# Design review: a helical minibinder against an Acidobacteriota cupin

The target is a cupin type-2 domain-containing protein from an unclassified Acidobacteriota bacterium, and the sequence used may be only one domain of it. The site spans several strands and neighboring loops, with hydrophobic side chains bordered by polar groups. All structures and binding outcomes here are computed predictions, and none has been measured.

Target sequence: MMLLMRIDRWDVRRDGPLSEAALQRKLQALGYQVTARTYSSGSASPTCTDSKERIEAVVHGLVKVSIDGEAAILTAGDVVYVPRGAVRRVEVVGTNSAHCLEAVYQTDEDEVA

Starting binder, 88 residues: SREAMEKVVENFMEETLEIVDHFIDGPSRAEKMRILRRAFEDIVNQFLQENPGEDAEEFRRMAEEVWEEFRPMLEEMIAELEAEEAAQ

Here is the predicted structure of the unmutated complex.
């Protein structure tokens, strides 16, 4: 069921021109700690889970993201939300690399004194 | 330039073959075409970033002409793939 995956798409009328910096700023304004990651063509992340909610966002390239057995193809400007505890896998689609932003919601527990 | 556009077209054709292998029950025909359009746009944008000597306005105009040439062929390909899936 496509309704199990929460995907937000970049809209230039709403969000302005797409760029890595603009996408990063949008995620940071929502309270996420953002890290860039580039996936080589033909590569895939291991299937994994995380105790924290995560975001996968695509800057350029194509990736197939699987969350609890549901999959979708993401393109530049697409953002998918990965619930905590969900089983996640990211696979590069096509012959080009994919550049993504990974985001984790920053909490007080992440600020060590 | 026309030579630069040929590289974009070749890249897009290769991408399309990989993308359609990943179309799964769920996306509508309109969504499949949106994914392909976005993939095309991304290839054009990345090429222009990597090739600042290209006239961006002219290159994007050429790209739109190329897209309109490919669009009906892509729609037909998707319809055939959907018909094959429905017959199973």
């Amino acid at each position: 069921m496509m309704l199990l995956m929460r995907i937000d798409r970049w809209d230039v009328r709403r969000d302005g021109p797409l760029s890595e910096a603009a996408l990063q700023r949008k995620l940071q304004a929502l309270g996420y700690q953002v890290t860039a990651r580039t996936y080589s063509s033909g590569s895939a992340s291991p299937t994994c889970t995380d105790s924290k909610e995560r975001i996968e966002a695509v800057v350029h390239g194509l990736v197939k993201v699987s969350i609890d057995g549901e999959a979708a193809i993401l393109t530049a400007g697409d953002v998918v939300y990965v619930p905590r505890g969900a089983v996640r896998r990211v696979e590069v689609v096509g012959t080009n690399s994919a550049h993504c932003l990974e985001a984790v919601y920053q909490t007080d527990e992440d600020e060590v004194a | 330039s026309r030579e630069a556009m040929e590289k974009v077209v070749e890249n897009f054709m290769e991408e399309t073959l990989e993308i359609v292998d990943h179309f799964i029950d769920g996306p509508s025909r309109a969504e499949k075409m949106r994914i392909l359009r976005r993939a095309f746009e991304d290839i054009v944008n990345q090429f222009l970033q990597e090739n600042p000597g290209e006239d961006a306005e002219e290159f994007r105009r050429m790209a739109e002409e190329v897209w309109e040439e490919f669009r009906p062929m892509l729609e037909e390909m998707i319809a055939e793939l959907e018909a094959e899936e429905a017959a199973q």

In the starting complex, binder helix 1 lies along the target's L62, I73, V93, G94 and N96. A loop leads into helix 2, which runs past the target's R9, I73, T75, L62, G61 and H60. Each variant carries one binder mutation and is compared with the parent, the best design up to that point.

## The loop and the start of helix 2

P27→Q replaces a loop proline that has no lasting contact with the target. The variant scores far above the starting design and becomes the parent. Q27 itself only grazes the target's I73, and the larger changes are nearby. Binder I24 settles against the target's A71 and A72, the backbone of binder H22 gains a hydrogen bond to the target's K64, and binder F23 eases off I73. Removing the proline ring probably frees the loop to lie more closely along the target.

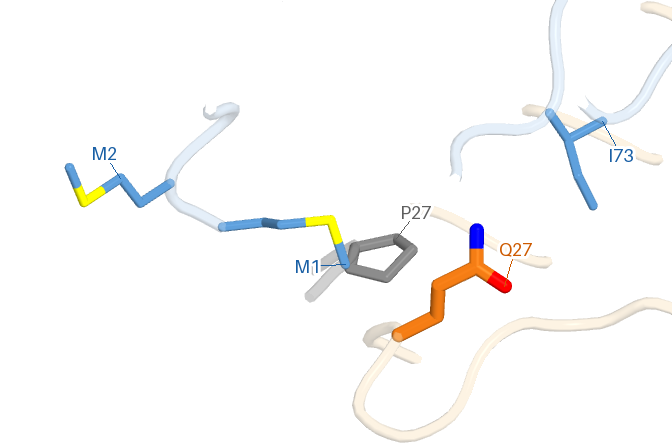
P27→Q near the target's M1, M2 and I73, with the old side chain in gray, the new one in orange and target residues in blue. In every panel, a dashed line is a polar contact in that particular model; the description keeps to bonds found in a majority of the models.

F23→L trims an aromatic loop residue that now only brushes the target's I73. It comes out behind in the prediction. Leucine makes the same light contact, so the contacts do not explain the loss.

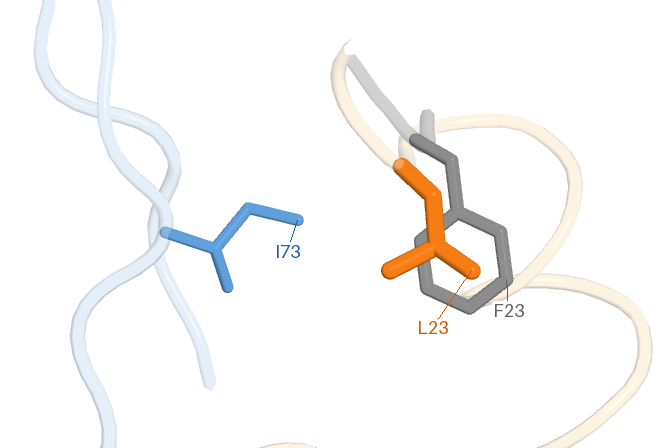
F23→L beside the target's I73.

G26→F puts a large ring on a loop glycine with no consistent target contact. This is predicted to destabilize the complex severely. The ring rests on the target's A71, A72 and I73, but the bond from the binder's H22 backbone to K64 disappears. The loop may need glycine's flexibility or small size more than it needs extra hydrophobic contact.

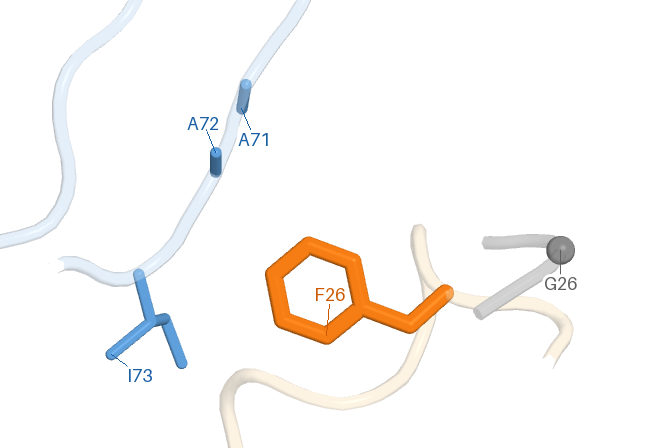
G26→F with the target's A71, A72 and I73, the old binder overlaid on the new pose.

E31→P changes a helix 2 glutamate that, in the parent, is in only marginal contact with the target's R9. The variant scores far below the parent. Proline lies against R9, but the binder repositions. Its H22 moves onto I73 and loses the bond to K64, while its I24 leaves A71 and A72. Proline likely distorts this end of the helix and the adjoining loop, and it also removes a charge complementary to arginine.

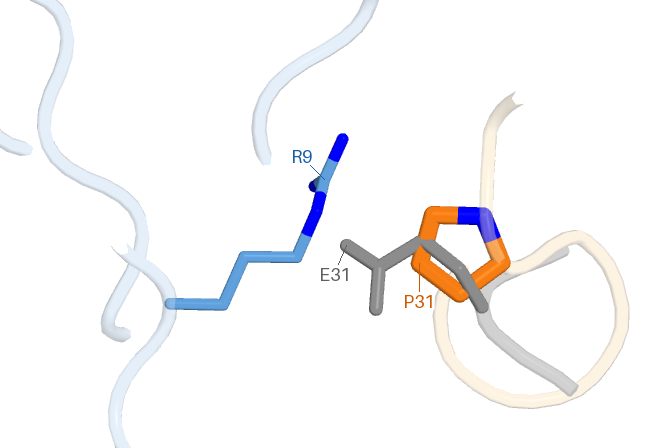
E31→P and the target's R9, the old binder overlaid on the new pose.

## The hydrophobic face of helix 2

I35→V removes one carbon from a side chain that sits against the target's I73. The prediction puts it behind the parent. Valine still reaches I73 and also meets T75, so the shorter side chain may simply fill the space less well.

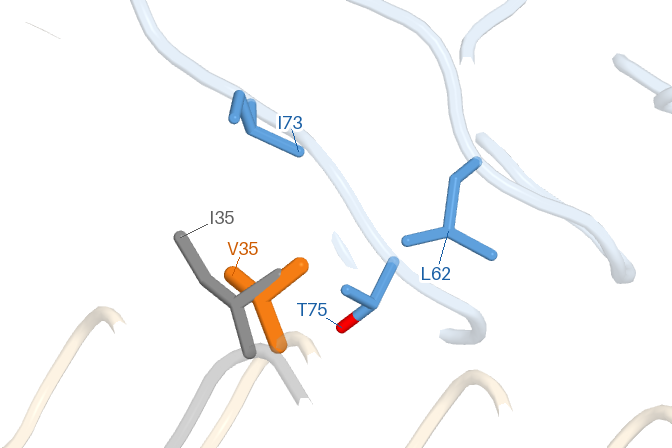
I35→V among the target's L62, I73 and T75.

One turn along, A39→V enlarges an alanine resting on the target's L62. It scores below the parent. Valine keeps that contact, and binder D42 gains one with the target's A76. No contact is lost, but a branched side chain may crowd this close approach, and valine suits a helix less well than alanine.

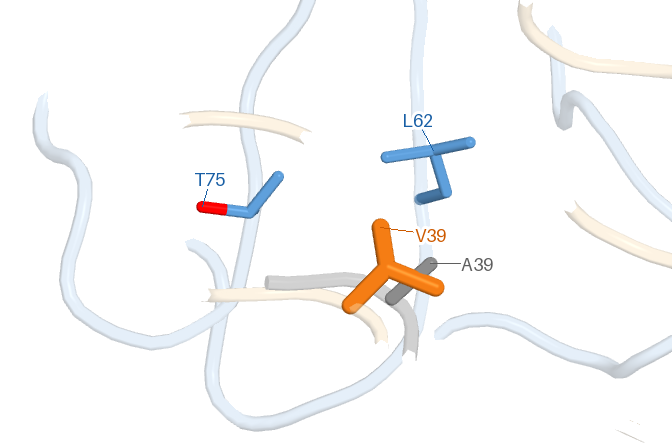
A39→V next to the target's L62 and T75.

I35→T swaps the isoleucine on the target's I73 for a small polar residue. It falls far behind in the prediction. Threonine leaves I73 and only skims R9. Helix 1 contacts also rearrange: binder E15 loses its bond to the T95 backbone, E18 slides from G94 to V93, and H22 bonds to K64 through its side chain instead of its backbone. Together with the valine result, this suggests that position 35 needs both length and hydrophobicity.

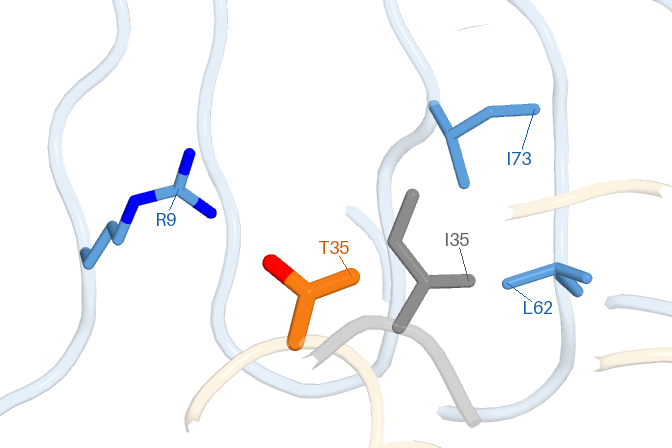
I35→T with the target's R9, L62 and I73.

## Polar contacts on the two helices

H22→Y alters a helix 1 residue that lies against the target's K64 and V93, with hydrogen bonds to E91 and, through its backbone, to K64. The variant scores about level with the parent, which is kept. Tyrosine preserves the packing and the backbone bond but drops the bond to E91. That bond seems dispensable when another ring covers the same surface.

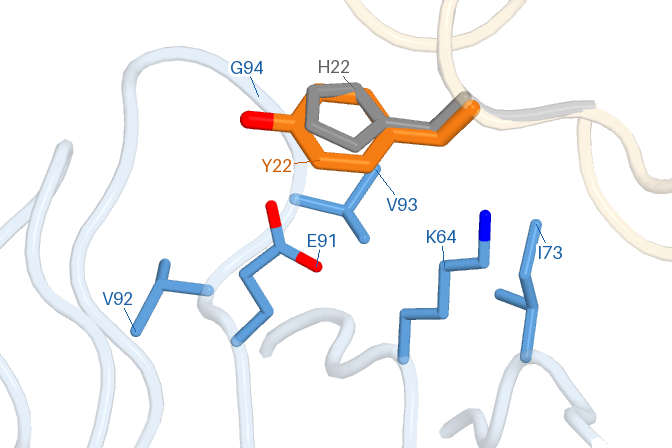
H22→Y with the target's K64, I73, E91, V92, V93 and G94.

E15→L replaces a helix 1 glutamate that rests on the target's G94 and hydrogen-bonds to the backbone and side chains of T95 and N96. A large destabilization of the complex is predicted. Leucine still touches G94 but can make none of those bonds, and the binder's H22 backbone bond to K64 and A39 contact with L62 go too. The carboxylate probably anchors helix 1 to this target loop.

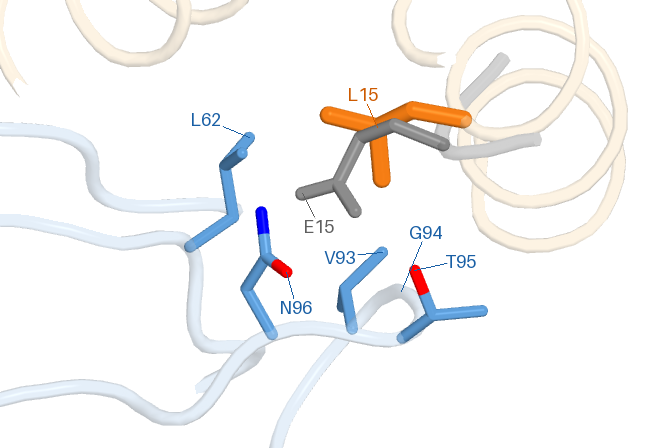
E15→L with the target's L62 and the stretch from V93 to N96.

On helix 2, D42→L changes an aspartate that lies against the target's H60 and bonds to the backbone of G61. It scores far below the parent. Leucine touches H60, G61, L62 and N96, and binder Q46 gains a bond to N96. However, the G61 bond is gone, as are the links from binder H22 to K64, R38 to the A76 backbone, and A39 to L62. Broader hydrophobic contact apparently cannot make up for leaving a backbone group without its partner.

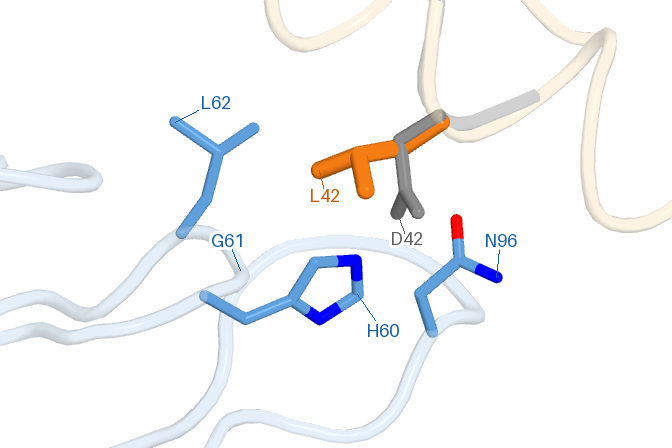
D42→L with the target's H60, G61, L62 and N96, the old binder overlaid on the new pose.

E15→P again removes the glutamate that touches G94 and bonds to T95 and N96 on the target. The variant comes out far behind in the prediction. Proline meets L62 instead, and the binder sits differently. Its N11 bonds to T95 and its E18 forms a salt bridge with K64, while H22 loses V93 and its backbone bond to K64. As with leucine, the missing glutamate bonds are the likely cause, perhaps compounded by proline's strain on the helix.

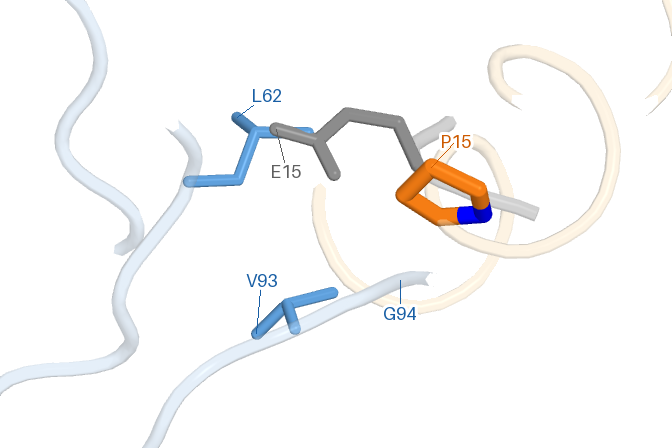
E15→P with the target's L62, V93 and G94, the old binder overlaid on the new pose.

D42→Q substitutes a longer, neutral amide for the aspartate at the target's H60 and G61. The predicted stability is essentially unchanged, and the parent stays. Glutamine keeps the bond to the G61 backbone and lies against that residue, although both it and binder Q46 lose contact with H60. A negative charge therefore seems unnecessary here.

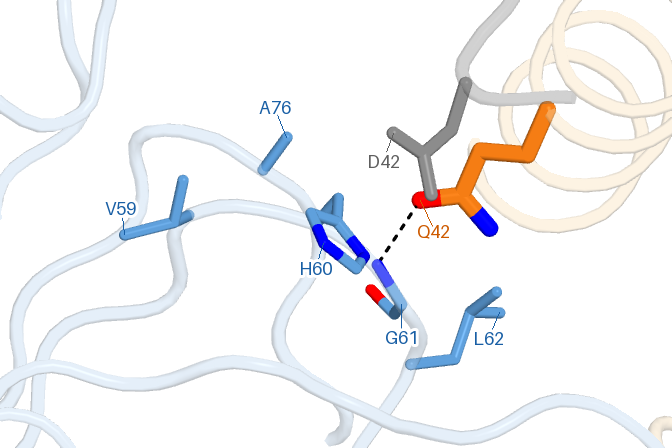
D42→Q with the target's V59, H60, G61, L62 and A76.

## Around the target's I73 and glycine-containing loops

F23→S exchanges the loop phenylalanine, in light contact with the target's I73, for a small polar residue. This is predicted to destabilize the complex. Serine still grazes I73, but binder I24 loses A72, A39 loses L62, and the H22 backbone lets go of K64. New contacts from binder N11 to T95, H22 to I73 and R38 to the W10 backbone do not compensate. Such scattered changes suggest that the ring helps hold the binder in shape.

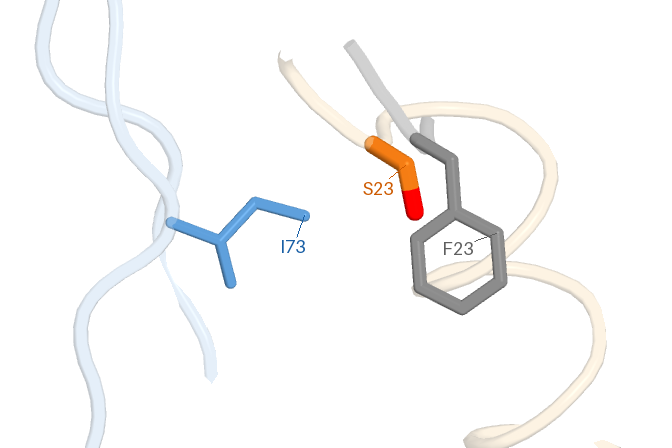
F23→S beside the target's I73.

E14→Q neutralizes a helix 1 glutamate that just reaches the target's T95. The variant scores about the same as the parent and is not carried forward. Glutamine makes no persistent target contact, which fits a peripheral position that contributes little.

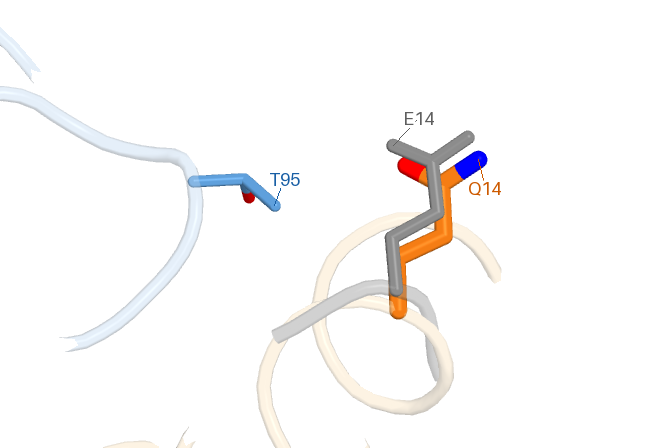
E14→Q near the target's T95.

F23→M offers a flexible hydrophobic chain in place of the ring that brushes the target's I73. It scores below the parent. Methionine touches I73 just as lightly, and the contacts again give no explanation. Like leucine, it may be an incomplete substitute for the ring's shape.

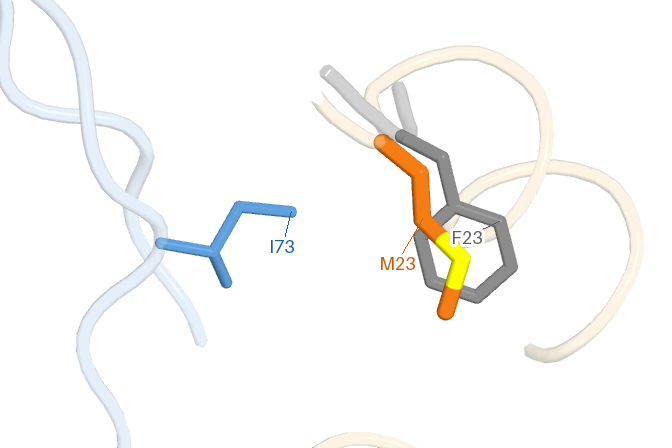
F23→M beside the target's I73.

E18→D shortens a helix 1 glutamate lying on the target's G94. It comes out neither clearly ahead nor behind in the prediction, so the parent remains. Aspartate keeps the contact and adds a hydrogen bond to the G94 backbone. The bond may only repay the cost of shedding water, or aspartate's weaker preference for helices.

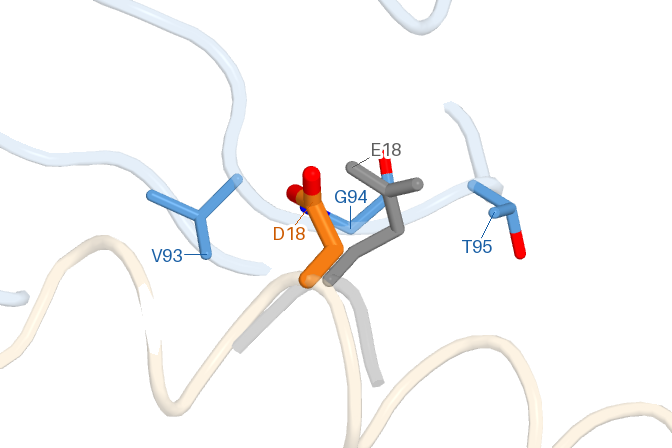
E18→D with the target's V93, G94 and T95.

F23→I puts a β-branched residue where phenylalanine skims the target's I73. The variant scores far below the parent. Isoleucine has no stable target contact, and the binder's H22 backbone bond to K64 is lost, though its N11 gains a bond to T95. Leucine, serine, methionine and isoleucine all trail phenylalanine, so the ring probably supports the loop's conformation. Branching next to the backbone may disturb it most.

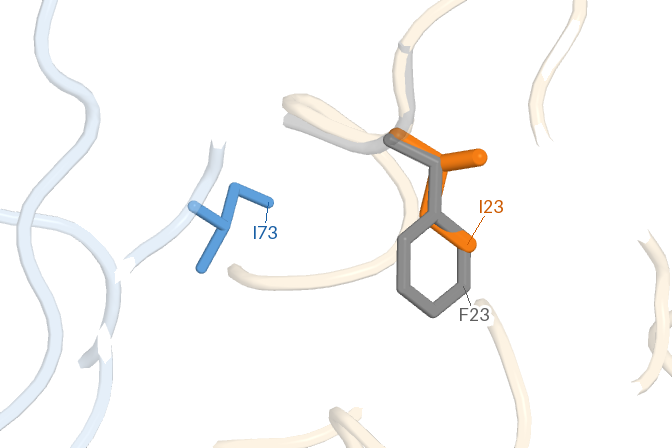
F23→I beside the target's I73.

D42→S shortens the aspartate that contacts the target's H60 and bonds to G61. The prediction places it behind the parent. Serine keeps the G61 backbone bond, but both it and binder Q46 lose H60. Glutamine gives up the same contacts without penalty, yet it also packs against G61. The position seems to need the hydrogen bond plus enough side chain to rest on the target.

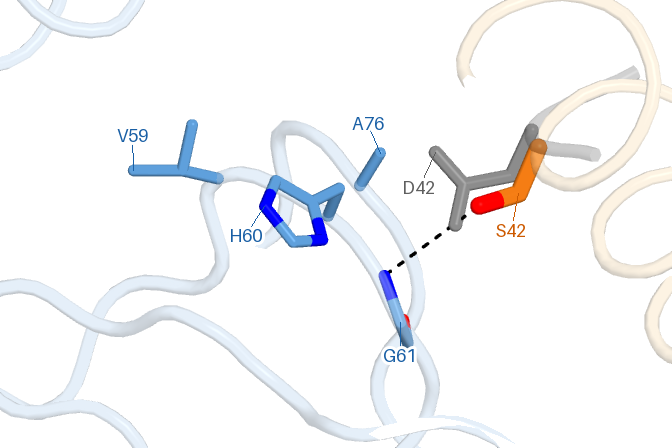
D42→S with the target's V59, H60, G61 and A76.

I19→V trims a helix 1 isoleucine that sits against the target's L62 and V93. It is predicted to stabilize the complex and becomes the parent. Valine touches L62, V93 and G94 only lightly, while binder E15 gains contact with L62. The smaller side chain may let helix 1 settle more comfortably around the E15 anchor.

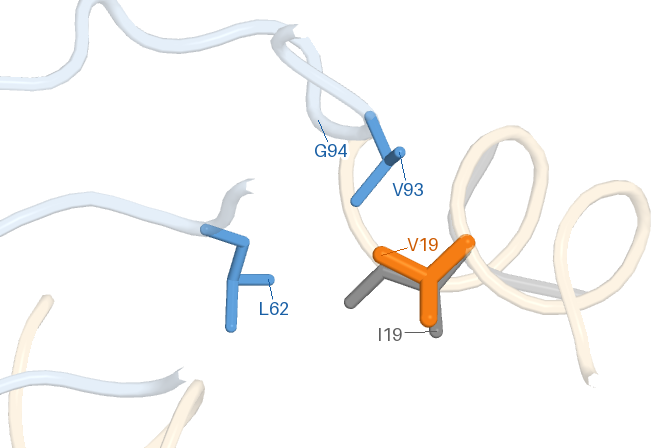
I19→V with the target's L62, V93 and G94.

## The interface as a whole

The best design is P27→Q/I19→V. It scores far above the start and its interface is predicted with confidence, though whether it actually binds is unknown.

Final binder sequence: SREAMEKVVENFMEETLEVVDHFIDGQSRAEKMRILRRAFEDIVNQFLQENPGEDAEEFRRMAEEVWEEFRPMLEEMIAELEAEEAAQ

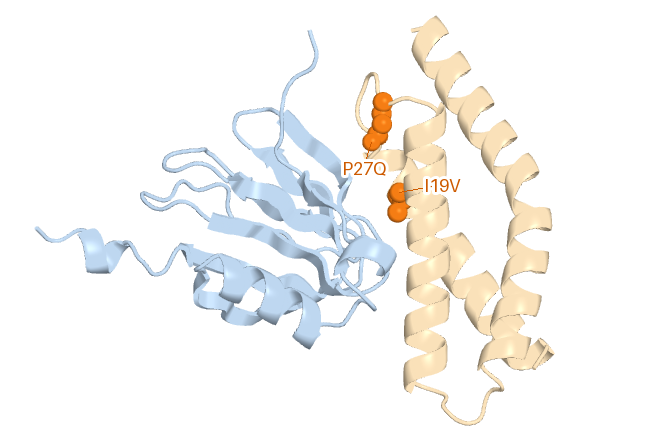
The final complex, with the target in pale blue, the binder in pale orange and the side chains that differ from the start as orange spheres.

The predictions favor a hydrophobic center held between polar contacts to the target's loops. On helix 1, they favor glutamate at binder position 15 for the target's T95 and N96, valine over isoleucine at 19, and a histidine or tyrosine ring at 22, over V93, with its backbone bonded to K64. Positions 14 and 18 tolerate the conservative changes tried.

In the binder's loop, the preferred residues are phenylalanine at 23, glycine at 26 and glutamine at 27, an arrangement that lays I24 on the target's A71 and A72. On helix 2, the predictions favor glutamate at 31 opposite R9, isoleucine at 35 against I73, alanine at 39 against L62, and aspartate or glutamine at 42 for the G61 backbone.

They argue against proline at 15, 27 or 31, leucine in place of the hydrogen-bonding residues at 15 and 42, added bulk at 26 or 39, and smaller side chains at 23, 35 or 42. Extra contact at a mutated position is a poor guide on this target, since it can come at the expense of contacts elsewhere.